The target was the UPF0342 protein HMPREF9703_00954. Its site was a largely helical surface, rich in glutamine, with hydrophobic side chains set among the polar ones.

Target sequence: MSVNIYDAANQLERDLRKTDQYKKLEEAFETLQKDDEAKALFDQFRLTQQTLQQKQMTGQEIGEDEAKQAQELSQKVGNNDVLSELIQAEQELGQMIEEINQIALKPIQELYQANQPKQPDLSVVPDEAENSEDN

Starting minibinder, 67 residues: SPAMNALKRLYIELSFLALAADAMIEKAKEDKGKVKKFKKLKAGILKRMEQVEEAMELVDQIERALQ

Structure prediction before any mutation:
Amino acid sequence: MSVNIYDAANQLERDLRKTDQYKKLEEAFETLQKDDEAKALFDQFRLTQQTLQQKQMTGQEIGEDEAKQAQELSQKVGNNDVLSELIQAEQELGQMIEEINQIALKPIQELYQANQPKQPDLSVVPDEAENSEDN
Amino acid sequence: SPAMNALKRLYIELSFLALAADAMIEKAKEDKGKVKKFKKLKAGILKRMEQVEEAMELVDQIERALQ
């Protein structure tokens, strides 16, 4: 009998909402919504990121003054306790998501490792049959 | 390409977070516990940036091969 992988995925979503990492991020956003100065700084930080992302995608150069302003803005963000807590919560949750992703990828990675082609010896003609995919 | 653009956007976002982490470390410099915590945070951000760079190199190789 085959498993329904999406039942497991839906359970993961429910359990994720119960983690300390998720709760910390939720609380950090609630605190942000109550702090007008932190919210304005956060919005400015996001807009500056988006501007530089757009310039990168269109091949536009980032000016020296623009880069300095981005650095100064990032420093203000790191010195704001509300935003530093948000950054910490986002990175802790992100680390947990990456660990979950690695667990989910493990069976796939094992299949590719078992079928990894040999590194060729440049003095010997490789036999392509040795690189055939087996399970 | 959409894949390359997404990776470039993520790289810029992580760059901003790394700079913010530097400020967090400087602010905490007299608190050894916080400095250690924030240095670990920055190391995690930098590791993610390295992974994004590796992914961009792979995507670039694949896209050149398909041309």
């Amino acid at each position: 009998m085959s498993v329904n992988i999406y039942d497991a995925a839906n359970q993961l979503e429910r359990d994720l909402r119960k983690t300390d990492q998720y709760k910390k991020l939720e609380e950090a956003f609630e605190t942000l919504q109550k702090d007008d100065e932190a919210k304005a700084l956060f919005d400015q930080f996001r807009l500056t990121q988006q501007t530089l992302q757009q310039k990168q995608m269109t091949g536009q150069e980032i000016g020296e003054d623009e880069a300095k302003q981005a650095q100064e803005l990032s420093q203000k963000v790191g010195n704001n306790d509300v935003l530093s807590e948000l950054i910490q919560a986002e990175q802790e949750l992100g680390q947990m998501i990456e660990e979950i992703n690695q667990i989910a990828l493990k069976p796939i990675q094992e299949l590719y490792q078992a079928n990894q082609p040999k590194q060729p010896d440049l003095s010997v003609v490789p036999d392509e049959a040795e690189n055939s995919e087996d399970n | 390409s959409p894949a390359m653009n997404a990776l470039k956007r993520l790289y810029i976002e992580l760059s901003f977070l790394a700079l913010a982490a530097d400020a967090m470390i400087e602010k905490a410099k007299e608190d050894k516990g916080k400095v250690k915590k924030f240095k670990k945070l920055k190391a995690g951000i930098l590791k993610r940036m390295e992974q994004v760079e590796e992914a961009m190199e792979l995507v670039d190789q694949i896209e050149r091969a398909l041309q």

All structures and binding outcomes described here were computed, and none was measured. The binder met the target with two helices. Each design was made from, and compared with, the best one up to that point, called the template.

The first design changed leucine 41 to lysine and isoleucine 45 to threonine in the binder's second helix. Both old residues had rested against the target's Gln91, and Leu41 also against Gln88. The pair was predicted to be severely damaging. The binder could no longer be placed reliably, so no new contacts could be read. Losing two hydrophobic side chains may have weakened the interface or the binder's own fold.

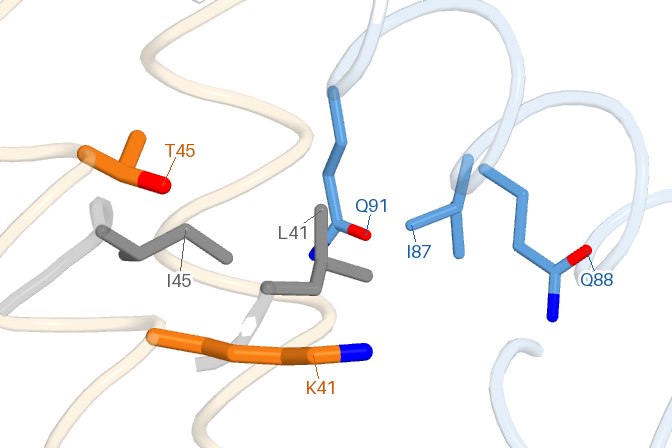
Leucine 41 to lysine and isoleucine 45 to threonine, with old side chains gray, new ones orange, and target Ile87, Gln88 and Gln91 blue. Dashes in these pictures mark polar contacts in a single prediction; some don't hold up in repeat predictions, and the text doesn't count them.

Next, glutamate 13 was changed to lysine and phenylalanine 38 to tyrosine. Glu13, in the first helix, had grazed target Gln49 and Gln53, while Phe38, in the second, lay against Gln88. The changes were predicted to be harmless but offered no gain and were not kept. Lys13 formed a salt bridge with target Glu90, and the second helix gained contacts with Gly94 and Glu98, while Tyr38 only brushed Gln88. Gains and losses may have cancelled.

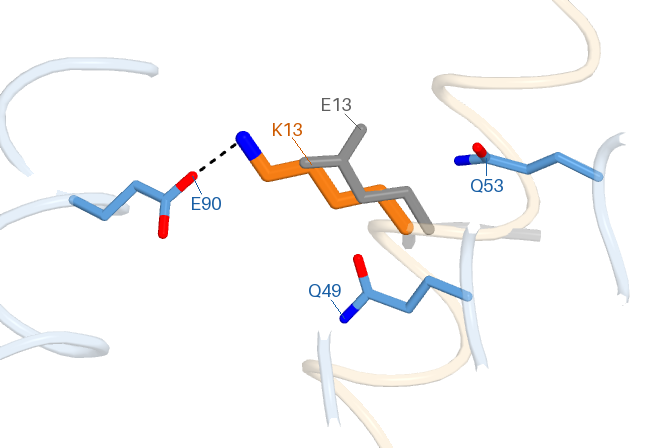
Glutamate 13 to lysine, with target Gln49, Gln53 and Glu90.

Alanine 23 to glycine removed a first-helix methyl group that had sat against target Gln75 and Gly78. This design came out far ahead in the prediction and became the template. Gly23 made only faint contact with target Gln75, Gly78 and Asn79. Glycine usually costs a helix some stability, so a plausible reading is that the methyl had hindered a close approach of the two backbones.

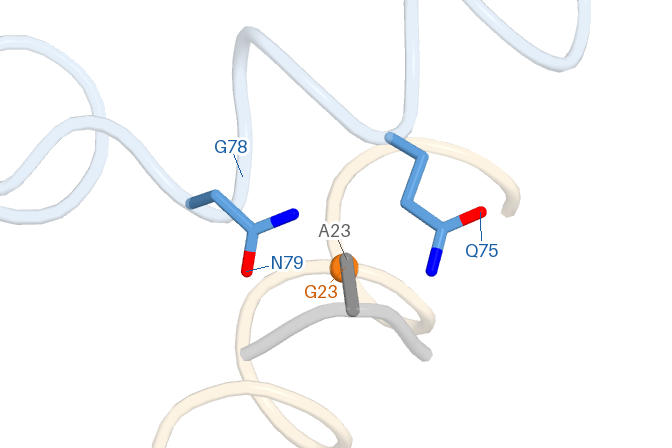
Alanine 23 to glycine, with target Gln75, Gly78 and Asn79.

Lysine 8 to leucine was combined with lysine 37 to threonine. Lys8, early in the first helix, had leaned on target Gln56, and Lys37, in the second, had hydrogen-bonded to Gln88. The combination was predicted to be harmful. Leu8 only skimmed Gln56 and Met57, Thr37 had no lasting partner, and binder Ile12 lost contact with target Leu52. Lysine's reach and polar tip probably suited these glutamines better, though either change could have been responsible.

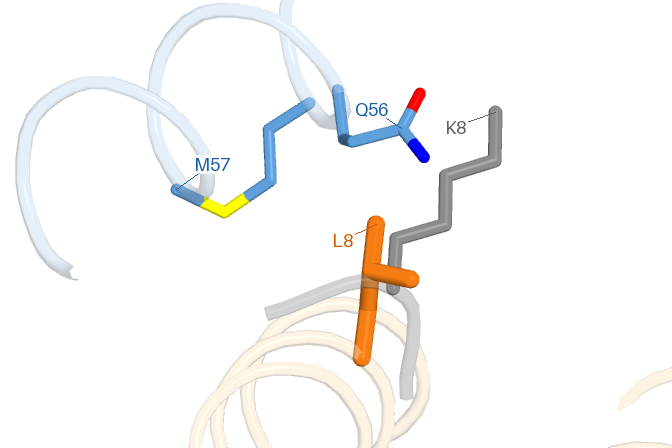
Lysine 8 to leucine, with target Gln56 and Met57.

Another design changed leucine 19 to tryptophan and alanine 43 to lysine. Leu19, in the first helix, had touched target Gln71 and Ser74, whereas Ala43, in the second, had no regular contact. The prediction put it level with the template, which stayed. Trp19 extended to target Ala70, and binder Glu13 and Arg48 gained polar contacts. There seemed to be room for a large ring, although the added contacts brought no evident benefit.

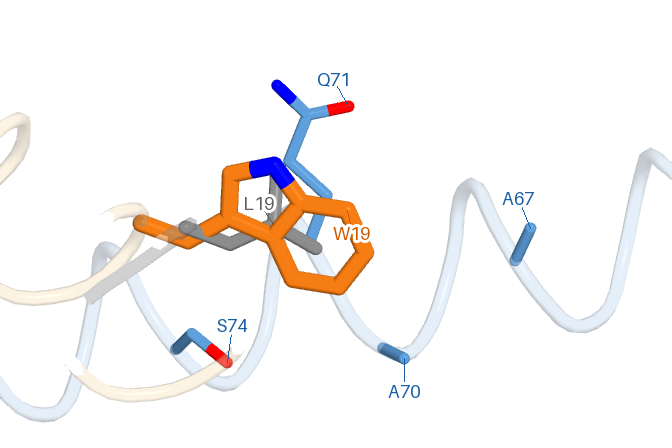
Leucine 19 to tryptophan, with target Ala67, Ala70, Gln71 and Ser74.

Isoleucine 12 to leucine came with leucine 19 to glutamine. Ile12, in the first helix, had nestled among target Leu52, Gln53 and Gln56, and Leu19 against Gln71 and Ser74. The design came out behind in the prediction. Leu12 lost Gln56 and Gln19 lost Ser74. Binder Lys8 also left Gln56, and Arg9 lost its backbone hydrogen bond to target Gln53. Altered branching at 12, added polarity at 19, or both may have loosened the fit.

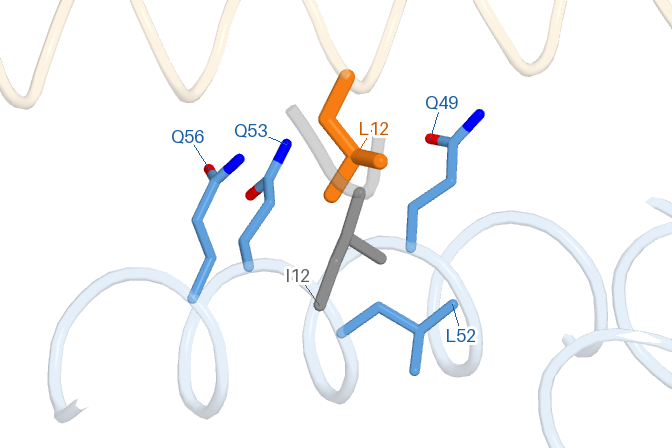
Isoleucine 12 to leucine, with target Gln49, Leu52, Gln53 and Gln56.

Lysine 8 was then changed to phenylalanine and phenylalanine 16 to tyrosine. Lys8 had touched target Gln56, while Phe16, midway along the first helix, had covered Phe45, Thr48, Gln49, Leu52 and Ala70. These changes were predicted to be very harmful. Phe8 met Gln56 and Met57, but the binder shifted, Tyr16 lost Thr48 and Ala70, and binder Leu19 came away from its partners. A hydroxyl may have been costly to bury in this largely nonpolar patch, though it was not tested alone.

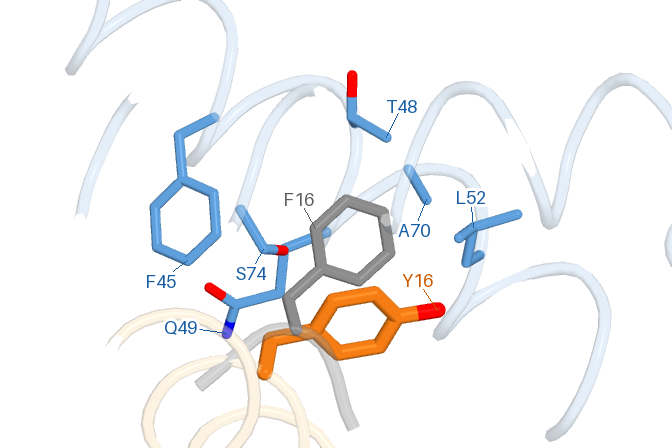
Phenylalanine 16 to tyrosine, with target Phe45, Thr48, Gln49, Leu52 and Ala70.

Leucine 17 to phenylalanine was paired with aspartate 60 to glutamate. Leu17, in the first helix, had lain against target Ile87, and Asp60, late in the second, had no stable contact. The pair was predicted to be damaging. Phe17 reached target Phe45 and Glu90 as well as Ile87, but binder Glu13 now sat near Glu90. Repulsion between those acids, or the ring's bulk, may have outweighed the wider contact.

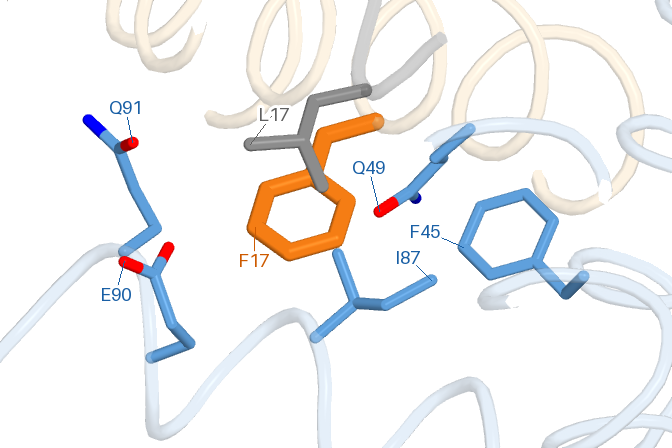
Leucine 17 to phenylalanine, with target Phe45, Ile87 and Glu90.

The next design changed leucine 19 to phenylalanine and arginine 48 to lysine. Leu19 had contacted target Gln71 and Ser74, while Arg48, in the second helix, had no consistent partner in this template. The changes were predicted to be helpful, and both entered the template. Phe19 rested on Gln71, and Lys48 lightly touched target Gln91 and Glu98. These contacts did not explain the gain or show which change supplied it.

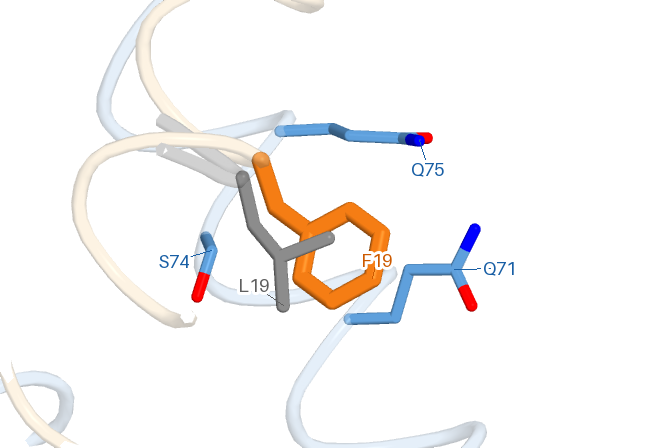
Leucine 19 to phenylalanine, with target Gln71, Ser74 and Gln75.

Isoleucine 12 to glutamate replaced the side chain lying among target Leu52, Gln53 and Gln56. In the prediction, this design fell far behind. Glu12 made no lasting contact, binder Asn5 and Lys8 parted from target Met57 and Gln56, and Arg9 lost its backbone hydrogen bond. A charged group probably could not shed its water to take isoleucine's place, loosening this end of the helix.

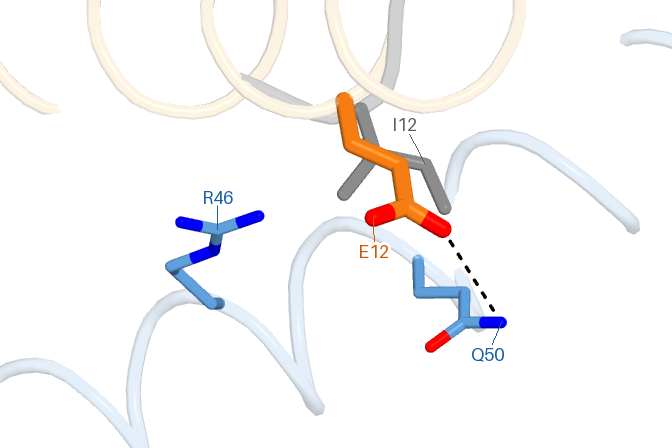
Isoleucine 12 to glutamate, with the old binder overlaid on the new pose beside target Arg46 and Gln50.

Asparagine 5 to glutamate accompanied phenylalanine 19 to methionine. Asn5, near the binder's N terminus, had touched target Met57, and Phe19 had touched Gln71. The pair was predicted to be tolerated, without displacing the template. Glu5 kept only a glancing contact with Met57, while Met19 met both Gln71 and Ser74. A flexible hydrophobic chain could apparently stand in for the ring.

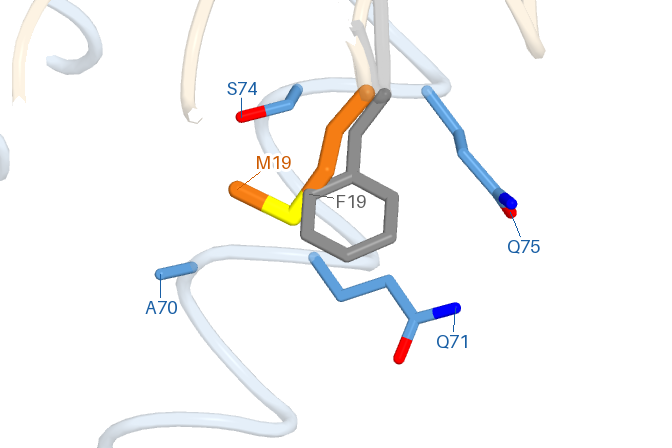
Phenylalanine 19 to methionine, with target Ala70, Gln71, Ser74 and Gln75.

Lysine 8 to glutamate was tried with isoleucine 12 to phenylalanine. Both old residues had contacted target Gln56, and Ile12 also Leu52 and Gln53. The predicted damage was large. Glu8 found no regular partner, Phe12 kept only Leu52 and Gln53, and binder Arg9, Glu13 and Phe16 all lost contacts. The ring may have been too bulky for the space, and the charge reversal at 8 may have added to the cost.

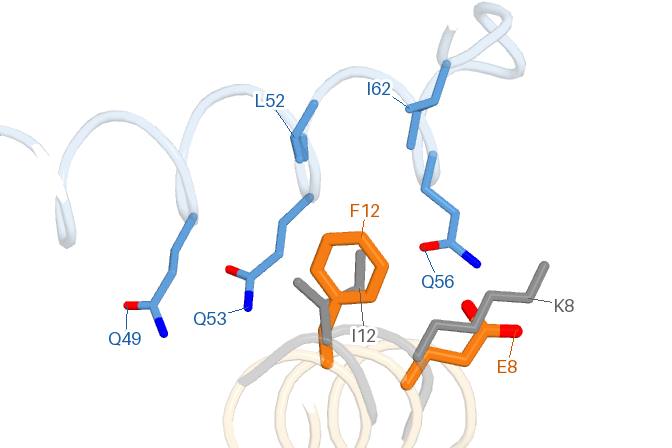
Isoleucine 12 to phenylalanine and lysine 8 to glutamate, with target Leu52, Gln53, Gln56 and Ile62.

Arginine 9 to methionine altered a first-helix residue that had lain along target Gln53 and Met57, with a backbone hydrogen bond to Gln53. The change was predicted to be harmless, and the template stayed as it was. Met9 preserved all these contacts, suggesting that the backbone and a long side chain mattered more here than the charge.

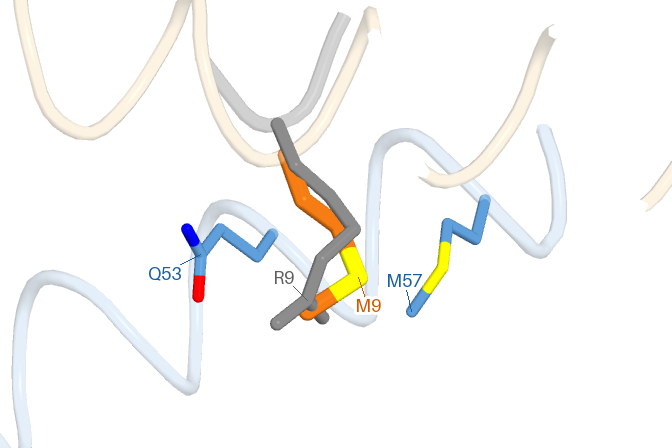
Arginine 9 to methionine, with target Gln53 and Met57.

Phenylalanine 16 to methionine and phenylalanine 19 to tryptophan changed neighbors one helical turn apart. Phe16 had covered target Phe45, Thr48, Gln49, Leu52 and Ala70, and Phe19 had met Gln71. The design came out ahead in the prediction and became the template. Met16 retained Phe45, Thr48 and Gln49, while Trp19 spanned Ala70, Gln71 and Ser74. Since tryptophan had earlier brought no gain beside Phe16, the slimmer methionine may have complemented it, but neither change was isolated.

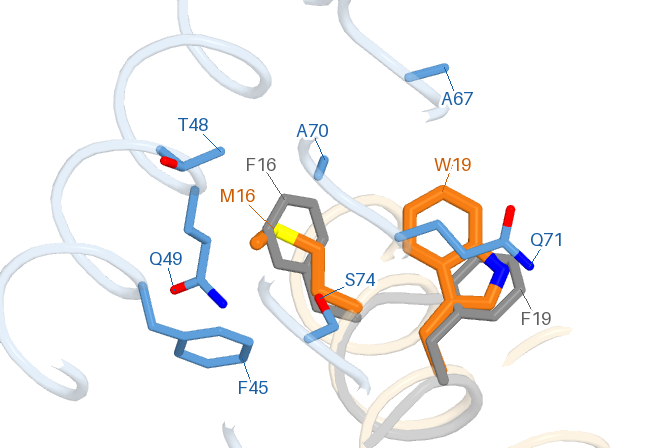
Phenylalanine 16 to methionine and phenylalanine 19 to tryptophan, with target Phe45, Thr48, Gln49, Ala70, Gln71 and Ser74.

Arginine 9 to tyrosine was joined by lysine 48 to tyrosine. Arg9 had contacted target Gln53 and Met57, and Lys48 by now had a hydrogen bond to Gln91. Together they were predicted to be harmful. Tyr9 kept the old contacts and added hydrogen bonding to Gln53, whereas Tyr48 did not engage the target consistently. The lost bond to Gln91 was a possible cause, though a cost from Tyr9 could not be excluded.

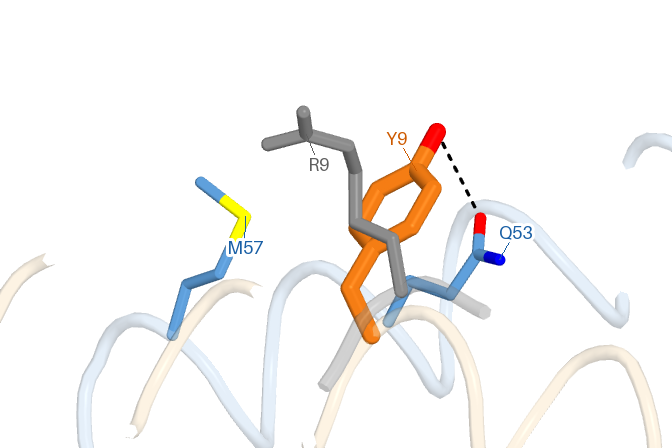
Arginine 9 to tyrosine, with target Gln53 and Met57.

Glutamate 13 to serine was combined with methionine 16 to phenylalanine. Both old residues had touched target Gln49, and Met16 also Phe45 and Thr48. This design came out far behind in the prediction. The binder moved, leaving Ser13 faintly touching target Ile87 and Phe16 grazing Glu90 and Gly94, while binder Ile12, Leu17 and Met24 lost hydrophobic contacts. Phe16 had coexisted with Trp19 before, and lysine had been tolerated at 13, so shortening residue 13 may have contributed, but the cause remained unclear.

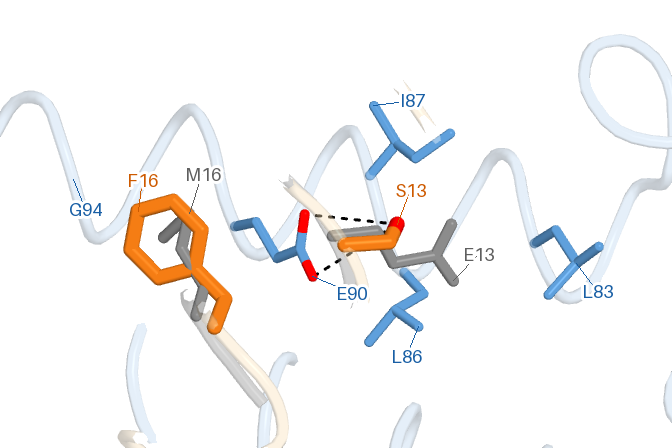
Methionine 16 to phenylalanine and glutamate 13 to serine, with the old binder overlaid on the new pose beside target Ile87, Glu90 and Gly94.

The best design overall carried phenylalanine 16 to methionine, leucine 19 to tryptophan, alanine 23 to glycine and arginine 48 to lysine. It came out far ahead of the start in the prediction, with a confidently modelled interface.

Its sequence: SPAMNALKRLYIELSMLAWAADGMIEKAKEDKGKVKKFKKLKAGILKKMEQVEEAMELVDQIERALQ

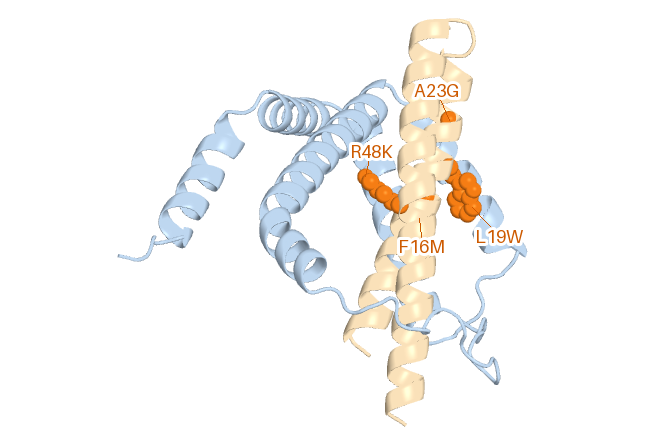
The whole final complex, with the target pale blue, the binder pale orange, and side chains that differ from the start as orange spheres.

Against this target, the predictions favored a first helix with a well-fitted hydrophobic face: isoleucine at 12 against target Leu52, Gln53 and Gln56, methionine at 16 against Phe45, leucine at 17 against Ile87, and a large hydrophobic residue at 19 over Gln71, best as tryptophan paired with Met16. Glycine at 23, opposite target Gly78 and Asn79, gave the clearest single gain, and position 9 accepted arginine or methionine. The favored design also kept lysines at 8, 37 and 48 facing target Gln56, Gln88 and Gln91, along with hydrophobic residues at 41 and 45. Binder Met24 lay against target Ile87 and its neighbors, and Lys27 formed a salt bridge with Asp81, but neither was varied.

The predictions most clearly disfavored glutamate at 12. On the less direct evidence of paired changes, they also argued against leucine or phenylalanine at 12, serine at 13, tyrosine at 16 or 48, phenylalanine at 17, glutamine at 19, polar residues at 41 and 45, and giving up the lysines at 8 and 37.